# Tuning a minibinder against a Burkholderiaceae transcriptional regulator

Target sequence (possibly one domain of the protein): MRSLNTRYRGFRLVASARADCDGLHAASVIIRKHGHPARSFNDLDLFHDDFDALQYATTWGRIWIEANVRSPALSQAASDR

Starting binder, 84 residues: SLERIARRMLERMERRRREFEEAMAKLPPEVRERFEEALRAGAEEAHLLRLARREPEAYEVVFAYFRWQQMERAAERLLERLAR

Structure prediction before any mutation:
């Protein structure tokens, strides 16, 4: 399993790519910020290349953060609460 | 096999495309027109996010568009590898 750490607007994003039995890579991201509950999004999508999965998860997390900062109702729907 | 993987990725890409079309159809006509004009002008991710900040109803469409475009790019890379 490969991972990539980035920062965005004060959040830490830990993207990961987990290979499945078919050789595809499942994209996941954990979004953390001090004073906020951590959010984990698993199996976002499947890619043949782990690099693509990591980029996807990172950008997905950035979009989630933008929605969470500007529109709490949208962020709640995206967080699977 | 690589062919089976490509078929699965194309099916997922097509699903993401349908999700985007459905989200676009739910937009108010004026918002949809502005979004379509931005796409035709070649708007990048940052421009689409700024549009969504001004038009909260468009966040779902931006998520759907991004998911589809990222999957399309990954599928294109895989198809190029298969063509060799």
């Amino acid at each position: 399993m490969r991972s990539l750490n980035t920062r965005y607007r004060g959040f830490r994003l830990v993207a990961s790519a987990r290979a499945d039995c078919d050789g595809l890579h499942a994209a996941s991201v954990i979004i953390r910020k001090h004073g906020h509950p951590a959010r984990s999004f698993n199996d976002l999508d499947l890619f043949h290349d782990d690099f693509d999965a990591l980029q996807y998860a990172t950008t997905w997390g950035r979009i989630w953060i933008e929605a969470n900062v500007r529109s709490p109702a949208l962020s709640q729907a995206a967080s699977d609460r | 096999s690589l062919e089976r993987i490509a078929r699965r990725m194309l099916e997922r890409m097509e699903r993401r495309r349908r999700e985007f079309e459905e989200a676009m159809a739910k937009l108010p006509p004026e918002v949809r027109e502005r979004f379509e004009e931005a796409l035709r002008a070649g708007a990048e991710e940052a421009h689409l996010l700024r549009l969504a900040r001004r038009e909260p109803e468009a966040y779902e469409v931006v998520f759907a568009y991004f998911r589809w475009q990222q999957m399309e790019r990954a599928a294109e890379r895989l198809l190029e590898r298969l063509a060799r």

The target site combines a helical face, running from F51 to A67, with the strand L44 to F47 and loop residues D22, H48 and D49. Binder helix 1 meets the strand and loops, helix 3 reaches the helical face, and helix 4 spans both. All structures and outcomes here are computed, with no experimental confirmation.

## 1. F66I

For the F66I variant, which way does predicted binding move? It stays about level with the start. In helix 4, phenylalanine rests against target T59 and I63, while isoleucine keeps only I63. A smaller hydrophobic side chain seems sufficient.

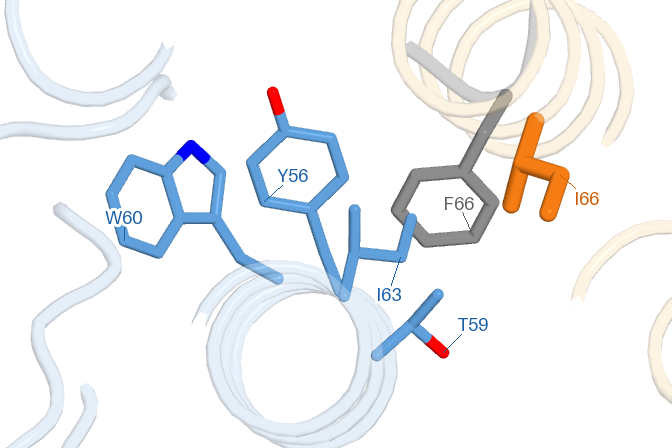
F66I near target T59 and I63, with the old side chain gray, the new one orange and target residues blue. Only one of the repeated predictions is pictured each time, with dashes for its possible hydrogen bonds; some don't hold up in repeat predictions, and the text doesn't count them.

## 2. R53H/F66I

Briefly: R53H/F66I and predicted binding? Little effect. Binder I66 again keeps target I63. In helix 3, histidine only grazes target R70, giving up arginine's salt bridge to target E66 but also its proximity to the positive target R9. Loss and relief may cancel.

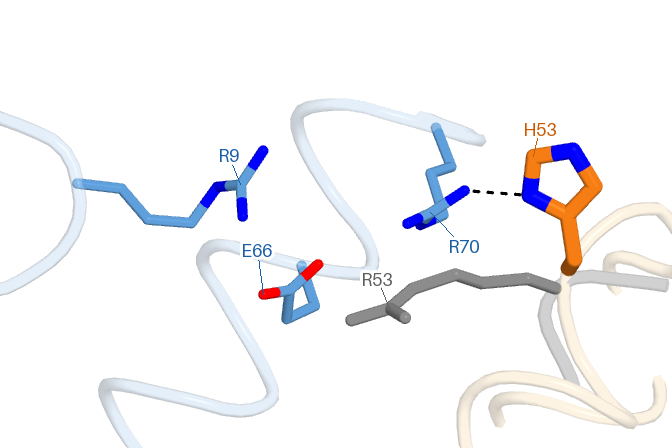
R53H with target R9, E66 and R70.

## 3. R12E

Would the binder be expected to bind better or worse after R12E? Worse. This helix 1 arginine forms a salt bridge with target D45 and leans on target L46. With glutamate, the binder cannot be placed reliably, plausibly because acid now faces acid.

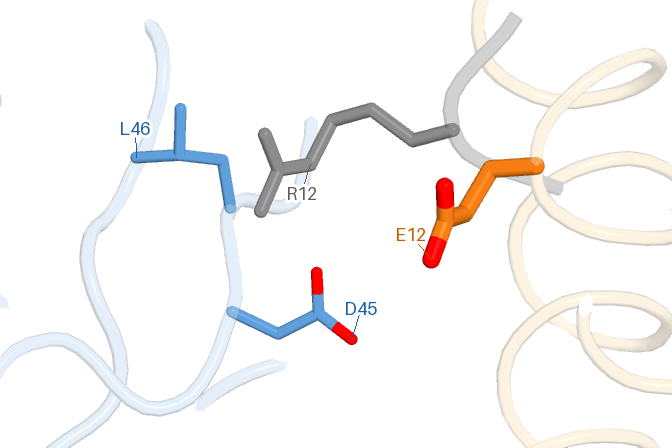
R12E with target D45 and L46.

## 4. E45D

In which direction does E45D shift predicted binding? Neither, to any real extent. The helix 3 glutamate just brushes target I63, and aspartate brushes target T59 and I63. Shortening the side chain while keeping its charge apparently disturbs little.

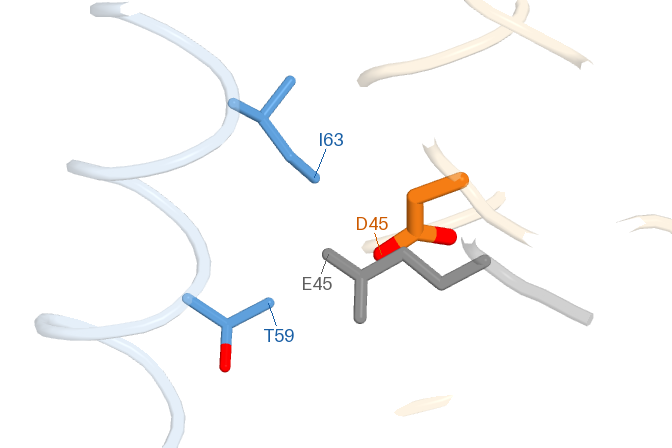
E45D with target T59 and I63.

## 5. Q70I/A74S

What does Q70I/A74S do to predicted binding? It improves it, and this design becomes the running best. In helix 4, Q70 lies against target Y56, whereas isoleucine also reaches target F47, D52 and Q55. A74 touches target F47 and D52, while serine hydrogen-bonds to D52 and the target H48 backbone.

Elsewhere, binder E45 gains a salt bridge to target R62. Broader packing and new hydrogen bonds could both help, so neither mutation can take sole credit.

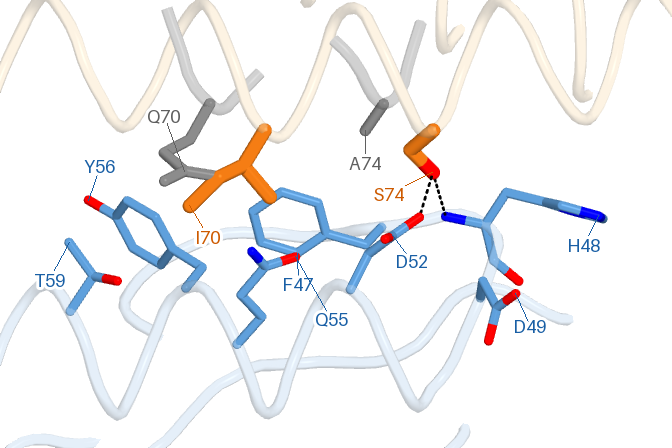
Q70I/A74S with target F47, H48, D52, Q55 and Y56.

## 6. S74T

Is binding predicted to be better or worse after S74T? Worse than in the running best. Threonine keeps the hydrogen bond to target D52 and touches target H48, but loses the bond to the H48 backbone. Its extra methyl group may prevent the hydroxyl from serving both partners.

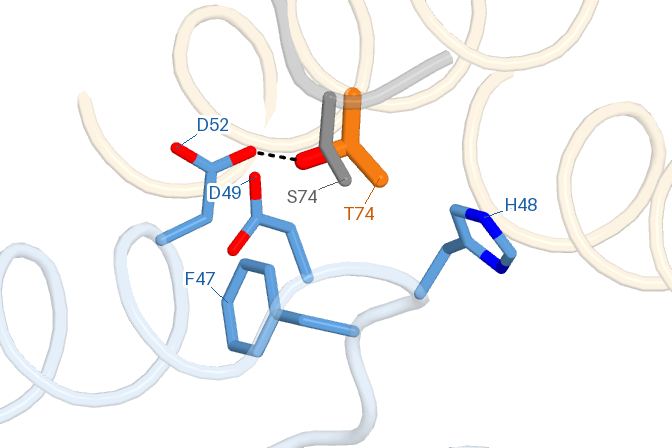
S74T with target H48 and D52.

## 7. R16F/L78V

For the R16F/L78V variant, which way does predicted binding go? It holds roughly steady. In helix 1, phenylalanine replaces a salt bridge to target D45 with a glancing contact. In helix 4, valine meets target H48 as leucine does. The bridge may be dispensable, or the mutations may offset each other.

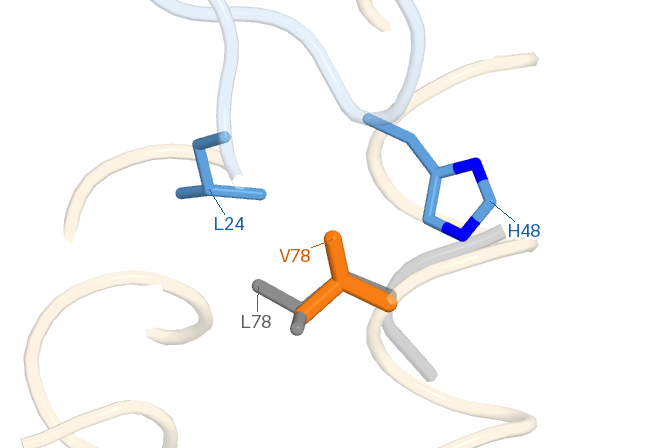
L78V with target L24 and H48, the old binder laid onto the new pose.

## 8. E45P/L49F

Briefly: E45P/L49F and predicted binding? The pair impairs it. Proline loses the salt bridge to target R62 and finds no lasting partner, while phenylalanine, also in helix 3, keeps leucine's contacts with target I63 and E66. The lost charge or proline's strain on the helix could be responsible, though the larger ring may contribute.

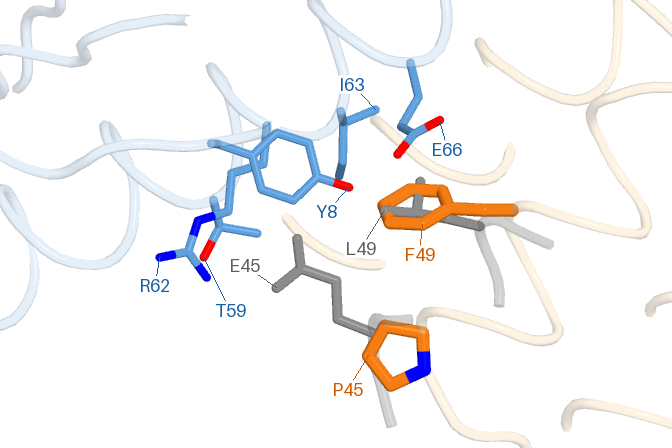
E45P/L49F with target R62, I63 and E66.

## 9. R67E

Would the binder be expected to bind better or worse after R67E? Much worse. The helix 4 arginine lies along target Y56, and with glutamate no dependable arrangement of the complex emerges. Target D45 is nearby, so charge repulsion is a likely cause.

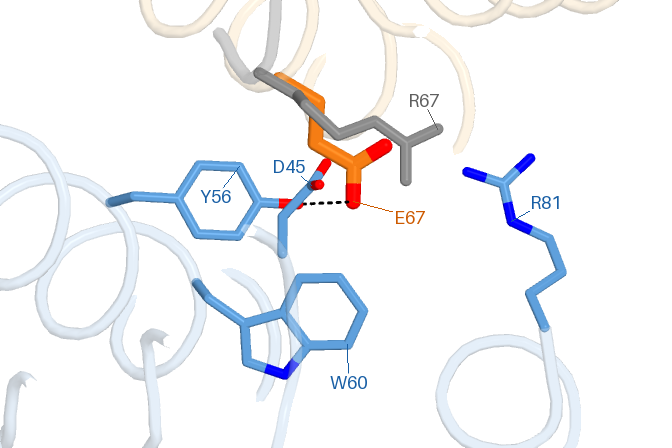
R67E with target D45, Y56 and W60.

## 10. L78A

In which direction does L78A shift predicted binding? Sharply upward, making this the running best. Alanine touches target H48 just as leucine does. Elsewhere, binder R67 gains a hydrogen bond to the target L44 backbone and binder S74 meets target F47, while binder R81 loses its hydrogen bond to H48. Less bulk may let helix 4 settle more favorably.

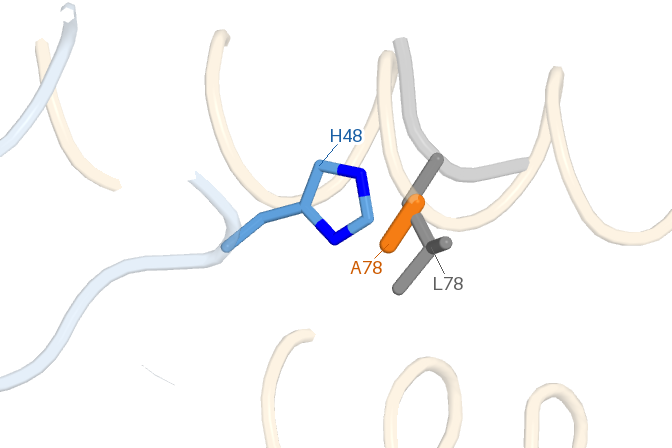
L78A with target H48.

## 11. R53N

What does R53N do to predicted binding? Very little. Asparagine only skims target S71 and L74, dropping both the salt bridge to target E66 and the like-charge encounter with target R9. As with histidine, the exchange appears to break even.

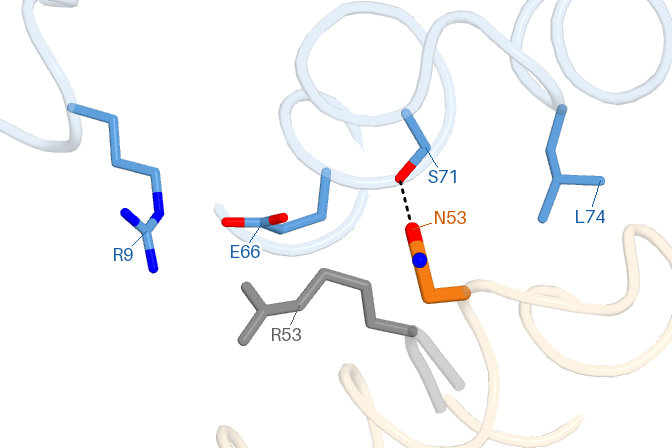
R53N with target R9, E66, S71 and L74.

## 12. R73Q

Is binding expected to be better or worse after R73Q? Far better, and the mutation is carried into the running best. Both side chains hydrogen-bond from helix 4 to target Q55, so the local contact does not explain the gain. In helix 1, binder R8 now touches target L24 and binder R12 bonds to the target L46 backbone, suggesting a subtle repositioning.

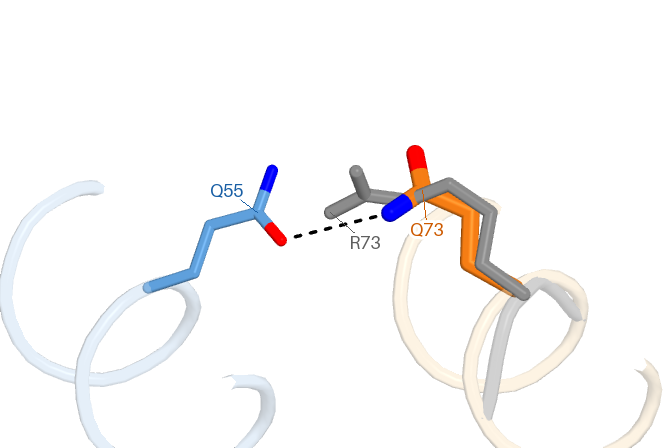
R73Q with target Q55.

## 13. R67A/M71F

For the R67A/M71F variant, which way does predicted binding move? Steeply downward. Alanine still touches target Y56 but loses arginine's salt bridge to target D45 and hydrogen bond to the target L44 backbone. Phenylalanine, a turn along helix 4, keeps methionine's contacts with target D45 and F47 and adds Y56. The missing polar links are a plausible cause, although the mutations are not tested separately.

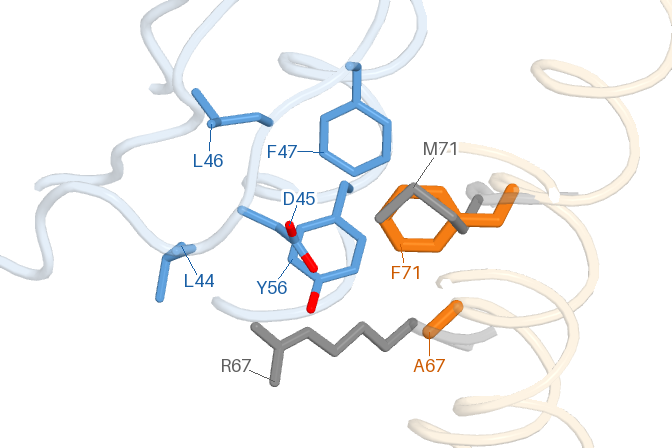
R67A/M71F with target L44, D45, F47 and Y56.

## 14. E45V

Briefly: E45V and predicted binding? It impairs it severely. Glutamate lies against target R62 and forms a salt bridge with it, whereas the valine design has no trustworthy placement. Since aspartate is tolerated earlier and the proline design falls back, this position seems to favor an acid.

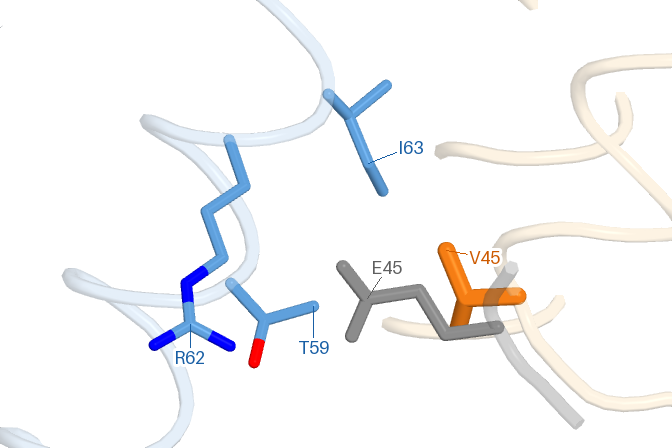
E45V with target T59, R62 and I63.

## 15. F63Y/Q73E

Would the binder be expected to bind better or worse after F63Y/Q73E? Much worse. In helix 4, F63 nestles against target W60, I63 and W64, but tyrosine loses W64. Glutamate gives up the hydrogen bond to target Q55 and scarcely reaches it. A hydroxyl in a hydrophobic patch, an added negative charge, or both may be at fault.

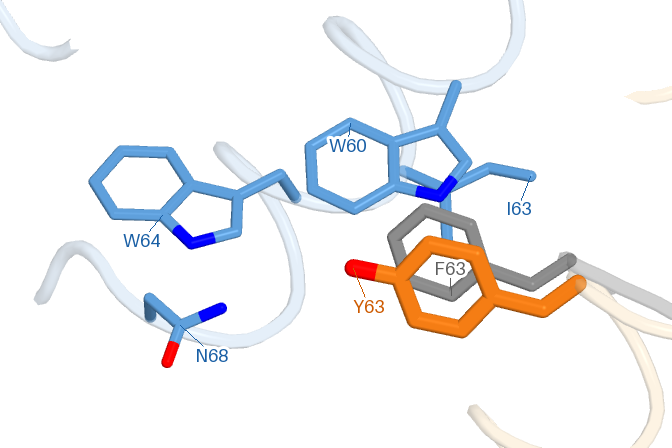
F63Y with target W60, I63 and W64.

## 16. R8Y/F66W

In which direction does R8Y/F66W shift predicted binding? Strongly downward. In helix 1, tyrosine keeps target L24 and adds target L46 but forfeits the salt bridge to target D22. Tryptophan reaches the same target T59 and I63 as phenylalanine, while binder R12 loses its hold on L46. Lost charge pairing and added bulk are both possible explanations.

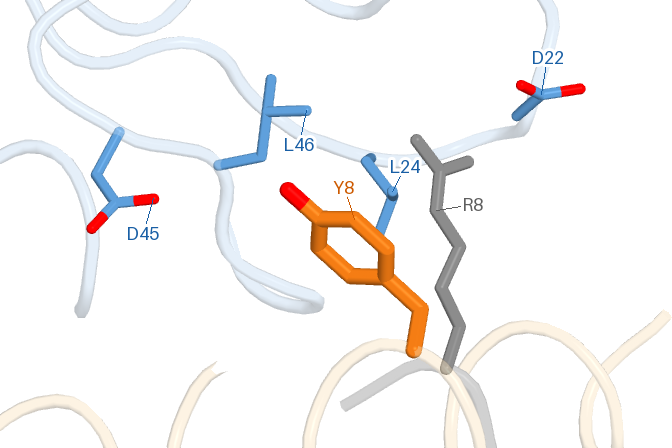
R8Y with target D22, L24 and L46.

## 17. I70F

What does I70F do to predicted binding? It leaves it about the same. Both side chains contact target F47, Q55, Y56 and T59, although binder Q73 loses its hydrogen bond to Q55. There seems to be room for a ring, but no net benefit, and isoleucine stays.

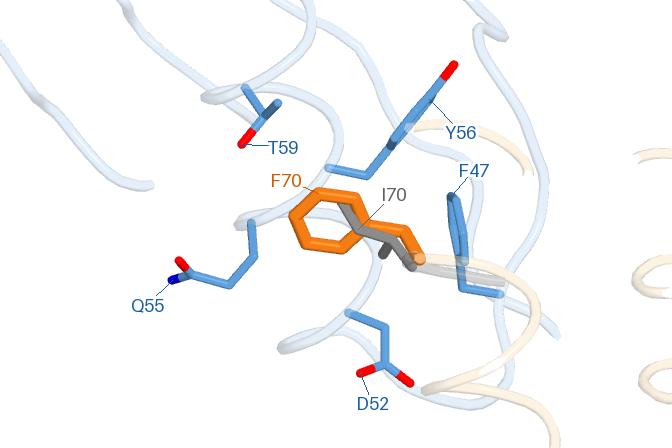
I70F with target F47, Q55, Y56 and T59.

## 18. R8Q/R67D

Is binding predicted to be better or worse after R8Q/R67D? Far worse. The mutations remove the arginines that pair with target D22 and D45, and the complex can no longer be modelled with confidence. Aspartate may repel D45, echoing R67E, but the share due to R8Q is unknown.

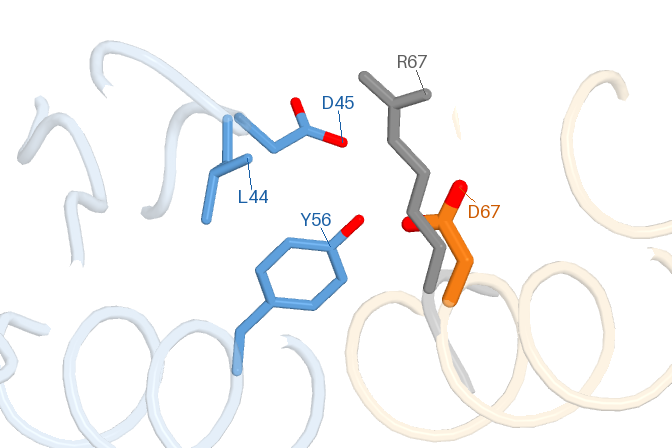
R67D with target L44, D45 and Y56.

## What this target wants from a binder

The best design overall is design 12, which carries Q70I/R73Q/A74S/L78A and is predicted to bind far better than the start.

Its sequence: SLERIARRMLERMERRRREFEEAMAKLPPEVRERFEEALRAGAEEAHLLRLARREPEAYEVVFAYFRWQIMEQSAERALERLAR

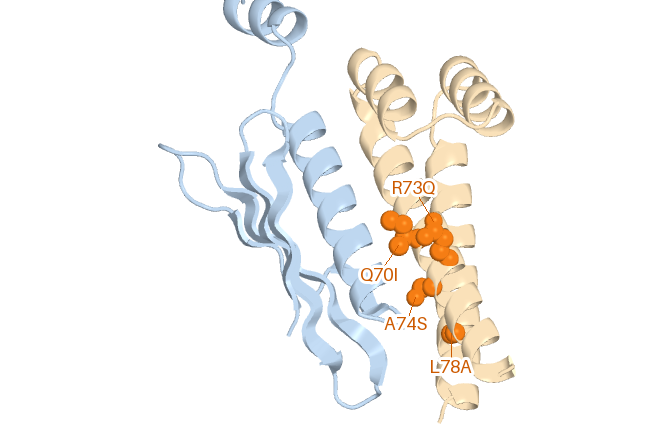
The whole final complex, with the target pale blue, the binder pale orange and side chains that differ from the start as orange spheres.

The predictions favor complementary charges: arginine at binder positions 12 and 67 for target D45 and the adjoining strand backbone, and an acid at binder 45 for target R62. Binder R8, facing target D22, also looks worth keeping, though it is only changed alongside other mutations.

Along helix 4, they favor hydrophobic side chains on the target's helical face: phenylalanine at binder 63, and isoleucine or phenylalanine at 66 and 70. Further along, the preferred binder residues are a neutral glutamine at 73 for target Q55, serine at 74 for target D52 and the H48 backbone, and a small alanine at 78 against H48. Binder position 53 appears permissive.

The predictions argue against acids at binder 12 or 67, valine at 45 and threonine at 74. Proline at 45, phenylalanine at 49 or 71, tyrosine at 63, tryptophan at 66 and glutamate at 73 also call for caution, but each is tested only as part of a pair.